Researcher: The binder covers a patch of helices and loops on a Methanosarcinales phosphoesterase, where hydrophobic side chains lie among charged and polar ones.

The target is: MIGILSDSHDNITALETAVDFFNDEKVELVLHAGDVVSPFMAKTLSKLDCPFKISFGNNDGDRITLQKRTSEVGGTAEDFIDIVYRKKRIGMVHGTNQAIVGALIRSDIFDIVISGHTHTPLVNRTKTLHINPGEVSGVLTGKKTVALLDQDELRAEIITL

The starting 63-residue minibinder is: QPSPNFKFTQEDFEDFKRLLRYKFTTPEGSKMQARLQMFNVSPYMTKEQLKEAEALYKELMSQ

Structure prediction before any mutation:
Amino acid sequence: MIGILSDSHDNITALETAVDFFNDEKVELVLHAGDVVSPFMAKTLSKLDCPFKISFGNNDGDRITLQKRTSEVGGTAEDFIDIVYRKKRIGMVHGTNQAIVGALIRSDIFDIVISGHTHTPLVNRTKTLHINPGEVSGVLTGKKTVALLDQDELRAEIITL
Amino acid sequence: QPSPNFKFTQEDFEDFKRLLRYKFTTPEGSKMQARLQMFNVSPYMTKEQLKEAEALYKELMSQ
């Protein structure tokens, strides 16, 4: 079980709610599709009971400091996350450039592609499972959402917090 | 509602100010994002930090 979130935009309380939810669900990995914004948000992410990875978003204005603060608490932050987890290949980008998201999906390399940026939750399946968890911040859509991914069954659920 | 368990330090406040200024260096108007950043973080500030942040915010919004 993988926890997926995005677009937390310095909403400390909302990010804490997401962390508590993922810990209660006992997720084994958390993937954040970017737009964390301030490096101090790594403090909140450090409360996760599992490893986490971030793909940088267009509002992550101090990537060097965010990466440093993230690595100090056992996380990673990169422009593009490409991992194999329980025999599934997962690609994650923030998706500022939507053409990159489309290219990843059409490549047929990934079992799962994760993106953020649009703040709109999406679960769509072709040959590739495409997940956008929506926004943790809730400020653009009025809804604070995350996703739970069962990577073994290739099934995802959008959860309103 | 601010989280009672989040320790907002002076270093965090310096990062906040730097990133608030960053919003005004992007090509798009970032006034909405700056307002959201102020809204999300201001409940964690001391009285003195908030006064300084509001002054900075007004300065940046007047550009």

Modeller: Every structure and binding outcome here is computed, not measured. The binder meets the patch with two helices and their neighbouring loops. Residues are the binder's unless I call them the target's, and each trial is compared with the best design so far, the parent sequence.

Researcher: Does D12->G + Y44->A gain or lose affinity?

Modeller: It loses a great deal of predicted affinity. In the parent sequence, D12 in helix 1 rests against target F40 and forms salt bridges with target K43 and R69. Y44 in helix 2 lies against target I12 and hydrogen-bonds to target T13. The mutations strip away both side chains, and the variant cannot be placed reliably.

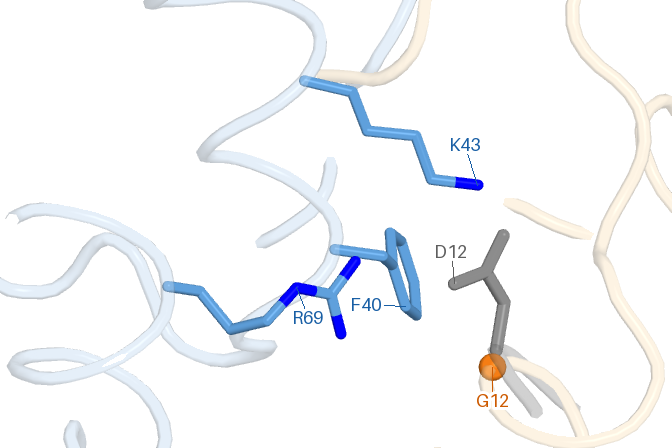
D12->G near target F40, K43 and R69, with the variant laid onto the earlier pose, the old side chain gray, the new residue orange and target residues blue. The close-ups each come from a single predicted structure, whose polar contacts are dashed; the text follows the consensus of the predictions, so the two can differ.

Researcher: How does F6->I + Y44->M stack up against the parent sequence?

Modeller: Behind it in predicted binding. F6, in the opening loop, touches target I12, F40 and K43, whereas isoleucine meets target K43, T44 and K47. Methionine still reaches target I12 but lacks tyrosine's hydroxyl and its bond to target T13. Either mutation could be responsible.

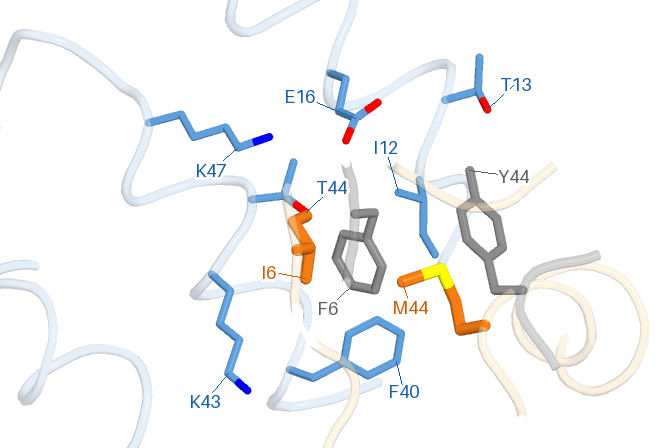
F6->I + Y44->M with target I12, T13, F40, K43, T44 and K47.

Researcher: Rate K23->N + R35->E as positive, negative or null for affinity.

Modeller: Null, by prediction. The loop residue K23 gives up its hydrogen bond to target N59, which suggests that bond is dispensable. Position 35 in helix 2 makes no lasting contact with either charge.

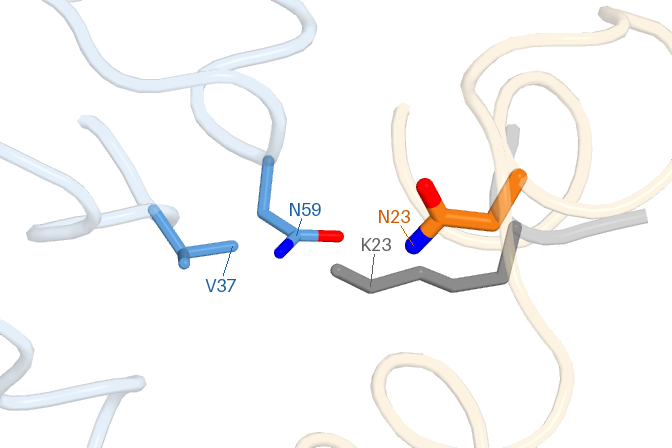
K23->N with target V37 and N59.

Researcher: Is Y22->R + V41->S expected to keep, gain or lose binding?

Modeller: It is expected to keep it. Arginine preserves the loop's contact with target G61 and adds a hydrogen bond to its backbone. In helix 2, V41 sits against target D10 and F40, while serine only grazes the latter. The effects may be small or may cancel; neither mutation is carried forward.

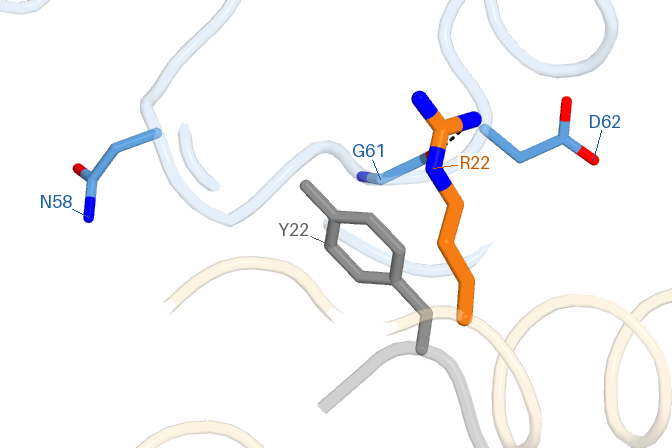
Y22->R with target N58, G61 and D62.

Researcher: Would D12->E compromise the binder's hold?

Modeller: Yes, the predicted hold weakens sharply. Glutamate keeps the charge but is one methylene longer, and no reliable bound arrangement emerges. I infer that the fit beside target F40 and K43 depends on aspartate's short reach.

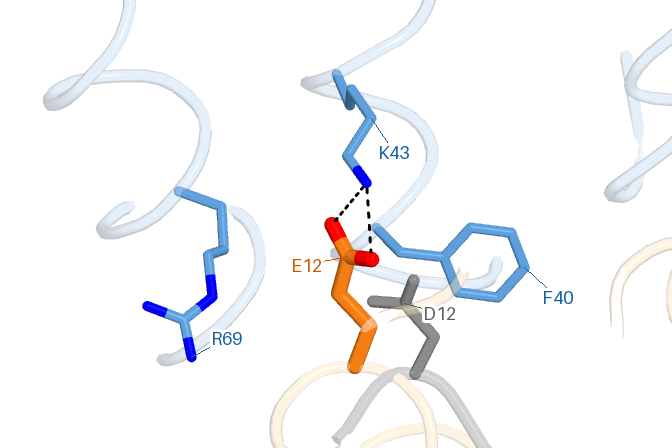
D12->E with target F40, K43 and R69.

Researcher: Explain whether F6->L + Y22->N gains or loses affinity.

Modeller: It loses predicted affinity. Leucine retains target F40 and K43 but no longer reaches target I12. Asparagine trades packing against target G61 for a bond to its backbone. The missing F6 ring is a plausible cause, though this trial cannot separate the two.

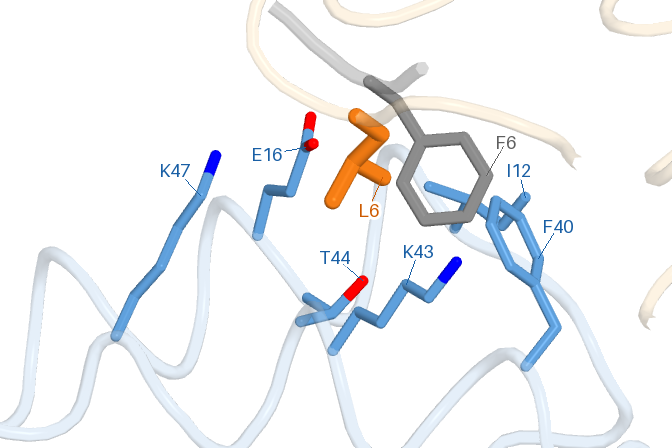
F6->L with target I12, F40 and K43.

Researcher: How does E11->D compare on binding?

Modeller: Roughly level, as modelled. E11 in helix 1 only brushes target R69, and the shorter aspartate has no stable contact. D12 also loses its salt bridge to target R69, so that pairing seems to matter little. The parent sequence stays.

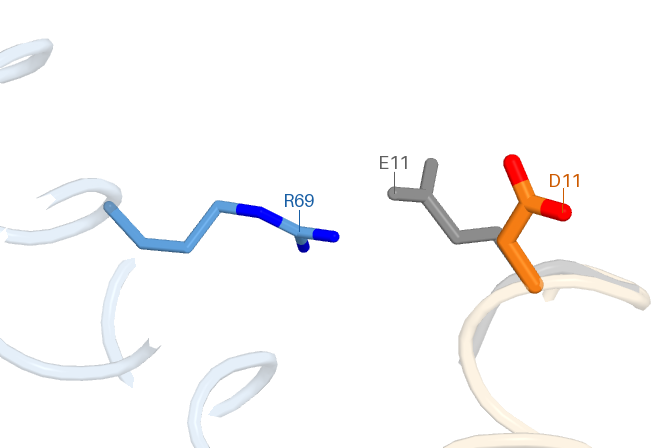
E11->D with target R69.

Researcher: Is F6->L + F8->Y positive, negative or null for affinity?

Modeller: Strongly negative in the prediction, with no trustworthy placement of the binder. Both loop phenylalanines originally lie against target F40. Removing one ring and adding a hydroxyl to the other may disrupt this hydrophobic cluster, but there are no new contacts to check that against.

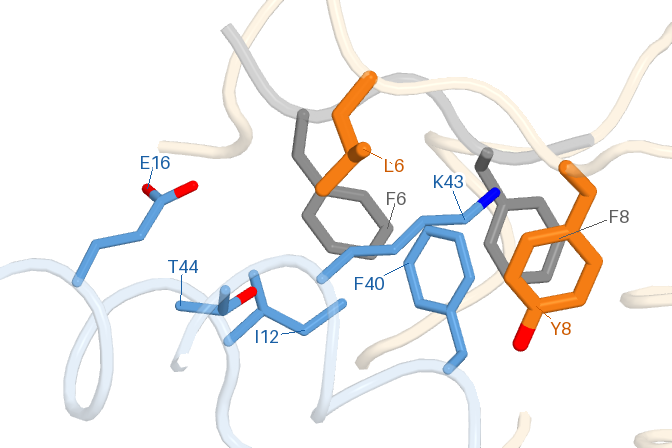
F6->L + F8->Y with target I12, F40 and K43.

Researcher: Should S3->N + L36->I keep, gain or lose binding?

Modeller: It is expected to gain binding, and becomes the parent sequence. In the opening loop, asparagine keeps serine's hydrogen bond to target E16 and also nestles against it. In helix 2, isoleucine keeps target V139 and adds target L140. Elsewhere, Q37 gains a hydrogen bond to target D10, and E11 a salt bridge to target R69. Neither mutation can take sole credit.

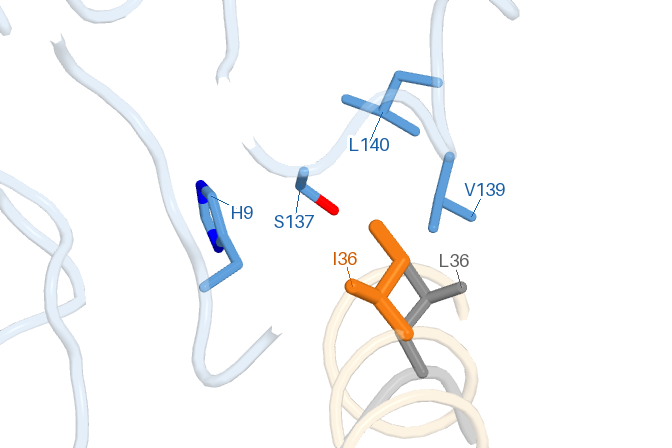
L36->I with target H9, S137, V139 and L140.

Researcher: Would N40->D + Y44->N loosen the hold?

Modeller: Yes, the modelled hold loosens. N40 in helix 2 bonds to the backbone of target H9 and touches target D10 and N11. Aspartate, whose side chain cannot donate that bond, retains only target N11. At position 44, asparagine scarcely reaches target I12 and loses the bond to target T13. Both losses may contribute.

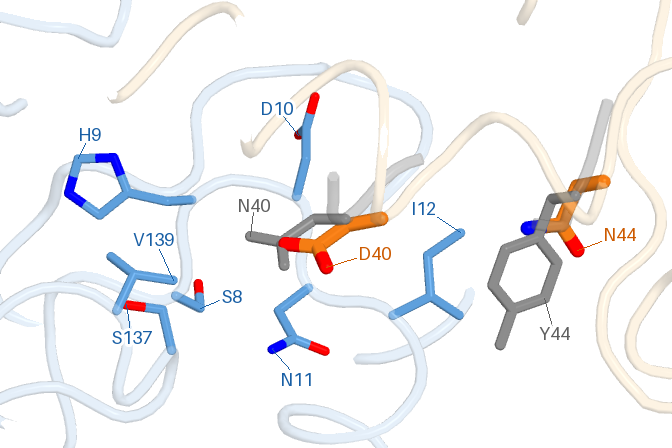
N40->D + Y44->N with target H9, D10, N11 and I12.

Researcher: Does I36->T gain or lose affinity?

Modeller: Neither; predicted affinity is conserved. Threonine, branched like isoleucine but smaller and polar, keeps target V139 and lets go of target L140. The salt bridge from E11 to target R69 also goes, so neither lost contact looks essential. I36 stays.

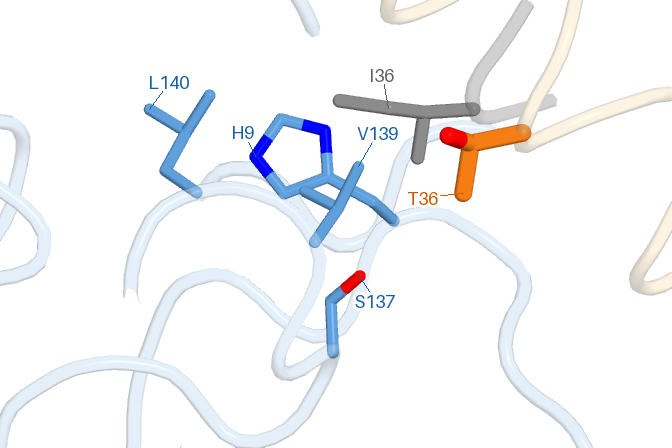
I36->T with target V139 and L140.

Researcher: Where does L19->H + Q37->M stand against the parent sequence?

Modeller: Far behind in computed binding. In helix 1, histidine keeps leucine's contacts with target V37 and G61 and adds bonds to the backbone of target V37, G61 and D62. In helix 2, methionine exchanges the bond to target D10 for contact with target V37. Losing that bond or burying a bulky polar ring may be costly, but the contacts do not clearly explain so large a drop.

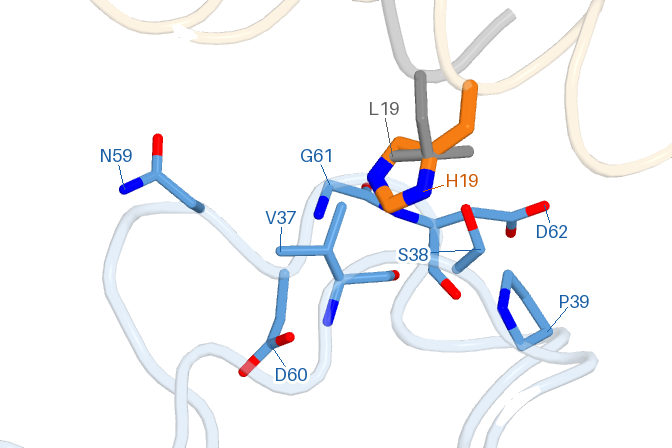
L19->H with target V37, G61 and D62.

Researcher: Rate F6->E + Y44->F for affinity.

Modeller: Negative, as predicted. Glutamate leaves target I12 and K43, pairing with target K47 but approaching the like charge of target E16. Phenylalanine keeps a ring against target I12 yet has no hydroxyl for target T13. The new salt bridge apparently does not compensate.

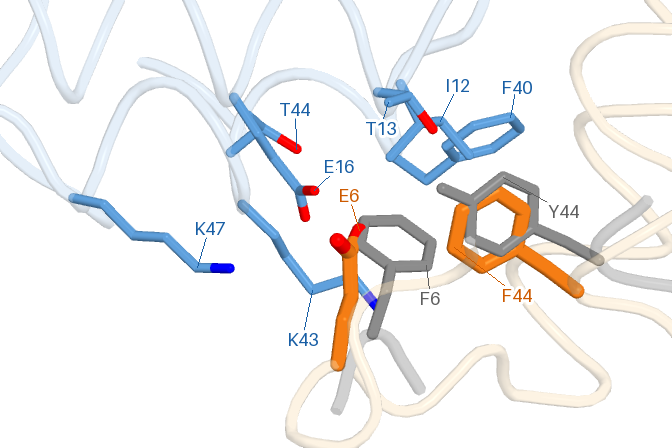
F6->E + Y44->F with target I12, T13, E16, K43 and K47.

Researcher: Is Y44->L expected to keep, gain or lose binding?

Modeller: It is expected to lose heavily. Leucine still touches target I12 but cannot hydrogen-bond to target T13. This trial isolates position 44 and suggests that hydrophobic contact alone is insufficient. The contacts do not explain why some paired mutations here cost less.

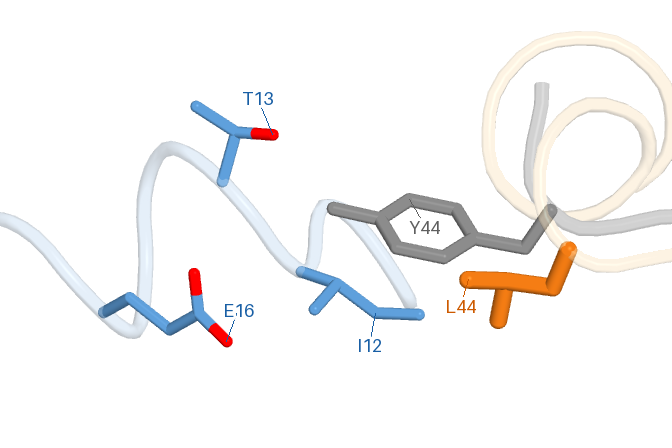
Y44->L with target I12, T13 and E16.

Researcher: Would F24->S compromise the hold?

Modeller: Unlikely; the predicted hold tightens, and this becomes the parent sequence. The loop phenylalanine has no consistent partner on the target, while serine lightly touches target N59. Q33 also settles against target N59 as K23 loses its bond there. A small polar residue may let the loop sit more comfortably, though the contact changes are modest.

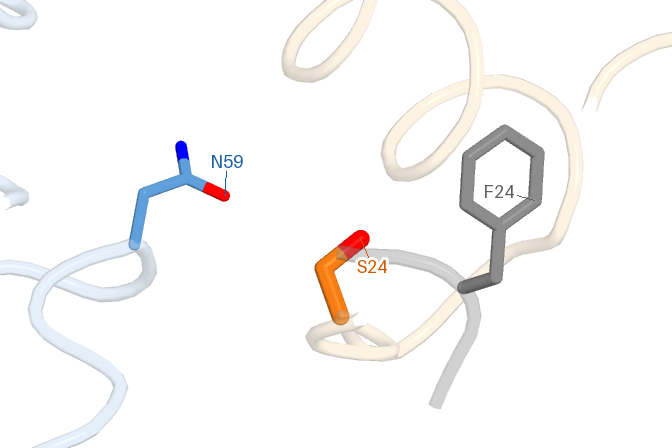
F24->S with target N59, the old binder laid onto the new pose.

Researcher: On this parent sequence, does D12->E gain or lose affinity?

Modeller: Again it loses much of its predicted affinity. This time glutamate has a defined position, touching target F40 and pairing with target K43 just as aspartate does. Those contacts do not account for the loss; strain from the extra length is one possibility.

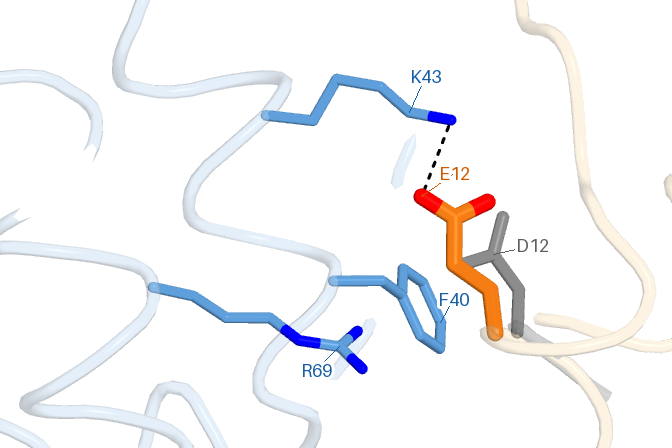
D12->E with target F40, K43 and R69.

Researcher: How does L19->S stack up?

Modeller: Ahead in predicted binding, so it is carried forward. Leucine lies against target V37, G61 and D62. Serine instead tucks against target V37 and S38 and bonds to the backbone of target V37. D15 now reaches target P39, F6 target F40, and E11 packs against target R69. Since histidine also makes backbone bonds in a poorer variant, serine's small size may be what helps helix 1 settle.

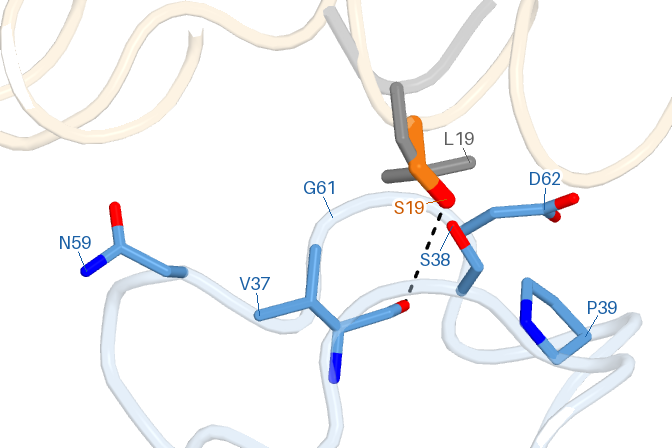
L19->S with target V37, S38, P39, G61 and D62.

Researcher: Which design is best overall?

Modeller: The one carrying S3->N + L19->S + F24->S + L36->I. Its predicted binding is far better than the starting design's, and its interface is modelled with confidence.

Its sequence is: QPNPNFKFTQEDFEDFKRSLRYKSTTPEGSKMQARIQMFNVSPYMTKEQLKEAEALYKELMSQ

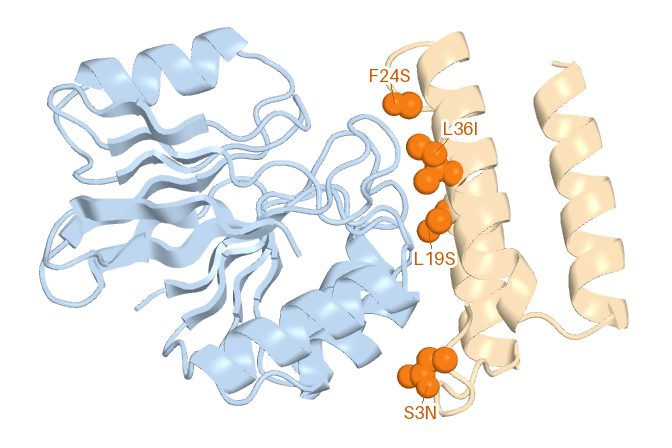
The whole final complex, with the target pale blue, the binder pale orange and side chains that differ from the start as orange spheres.

Researcher: What does this target want from a binder?

Modeller: The predictions most clearly favor aspartate at 12, beside target F40 and K43, and tyrosine at 44, offering a ring to target I12 and a hydroxyl to target T13. They also favor small polar side chains facing the target's loops: S19 at the backbone of target V37, and S24, which in the final design bonds to target N58 and N59.

On evidence from paired mutations only, they favor phenylalanines at 6 and 8 around target F40, and the amides N3, Q37 and N40 for target E16, D10 and the backbone of target H9, respectively. Positions 11, 22, 23, 35, 36 and 41 appear more tolerant. The predictions argue against lengthening D12, replacing Y44 with a purely hydrophobic side chain, disturbing the phenylalanine cluster, or assuming that extra hydrogen bonds alone make a better design.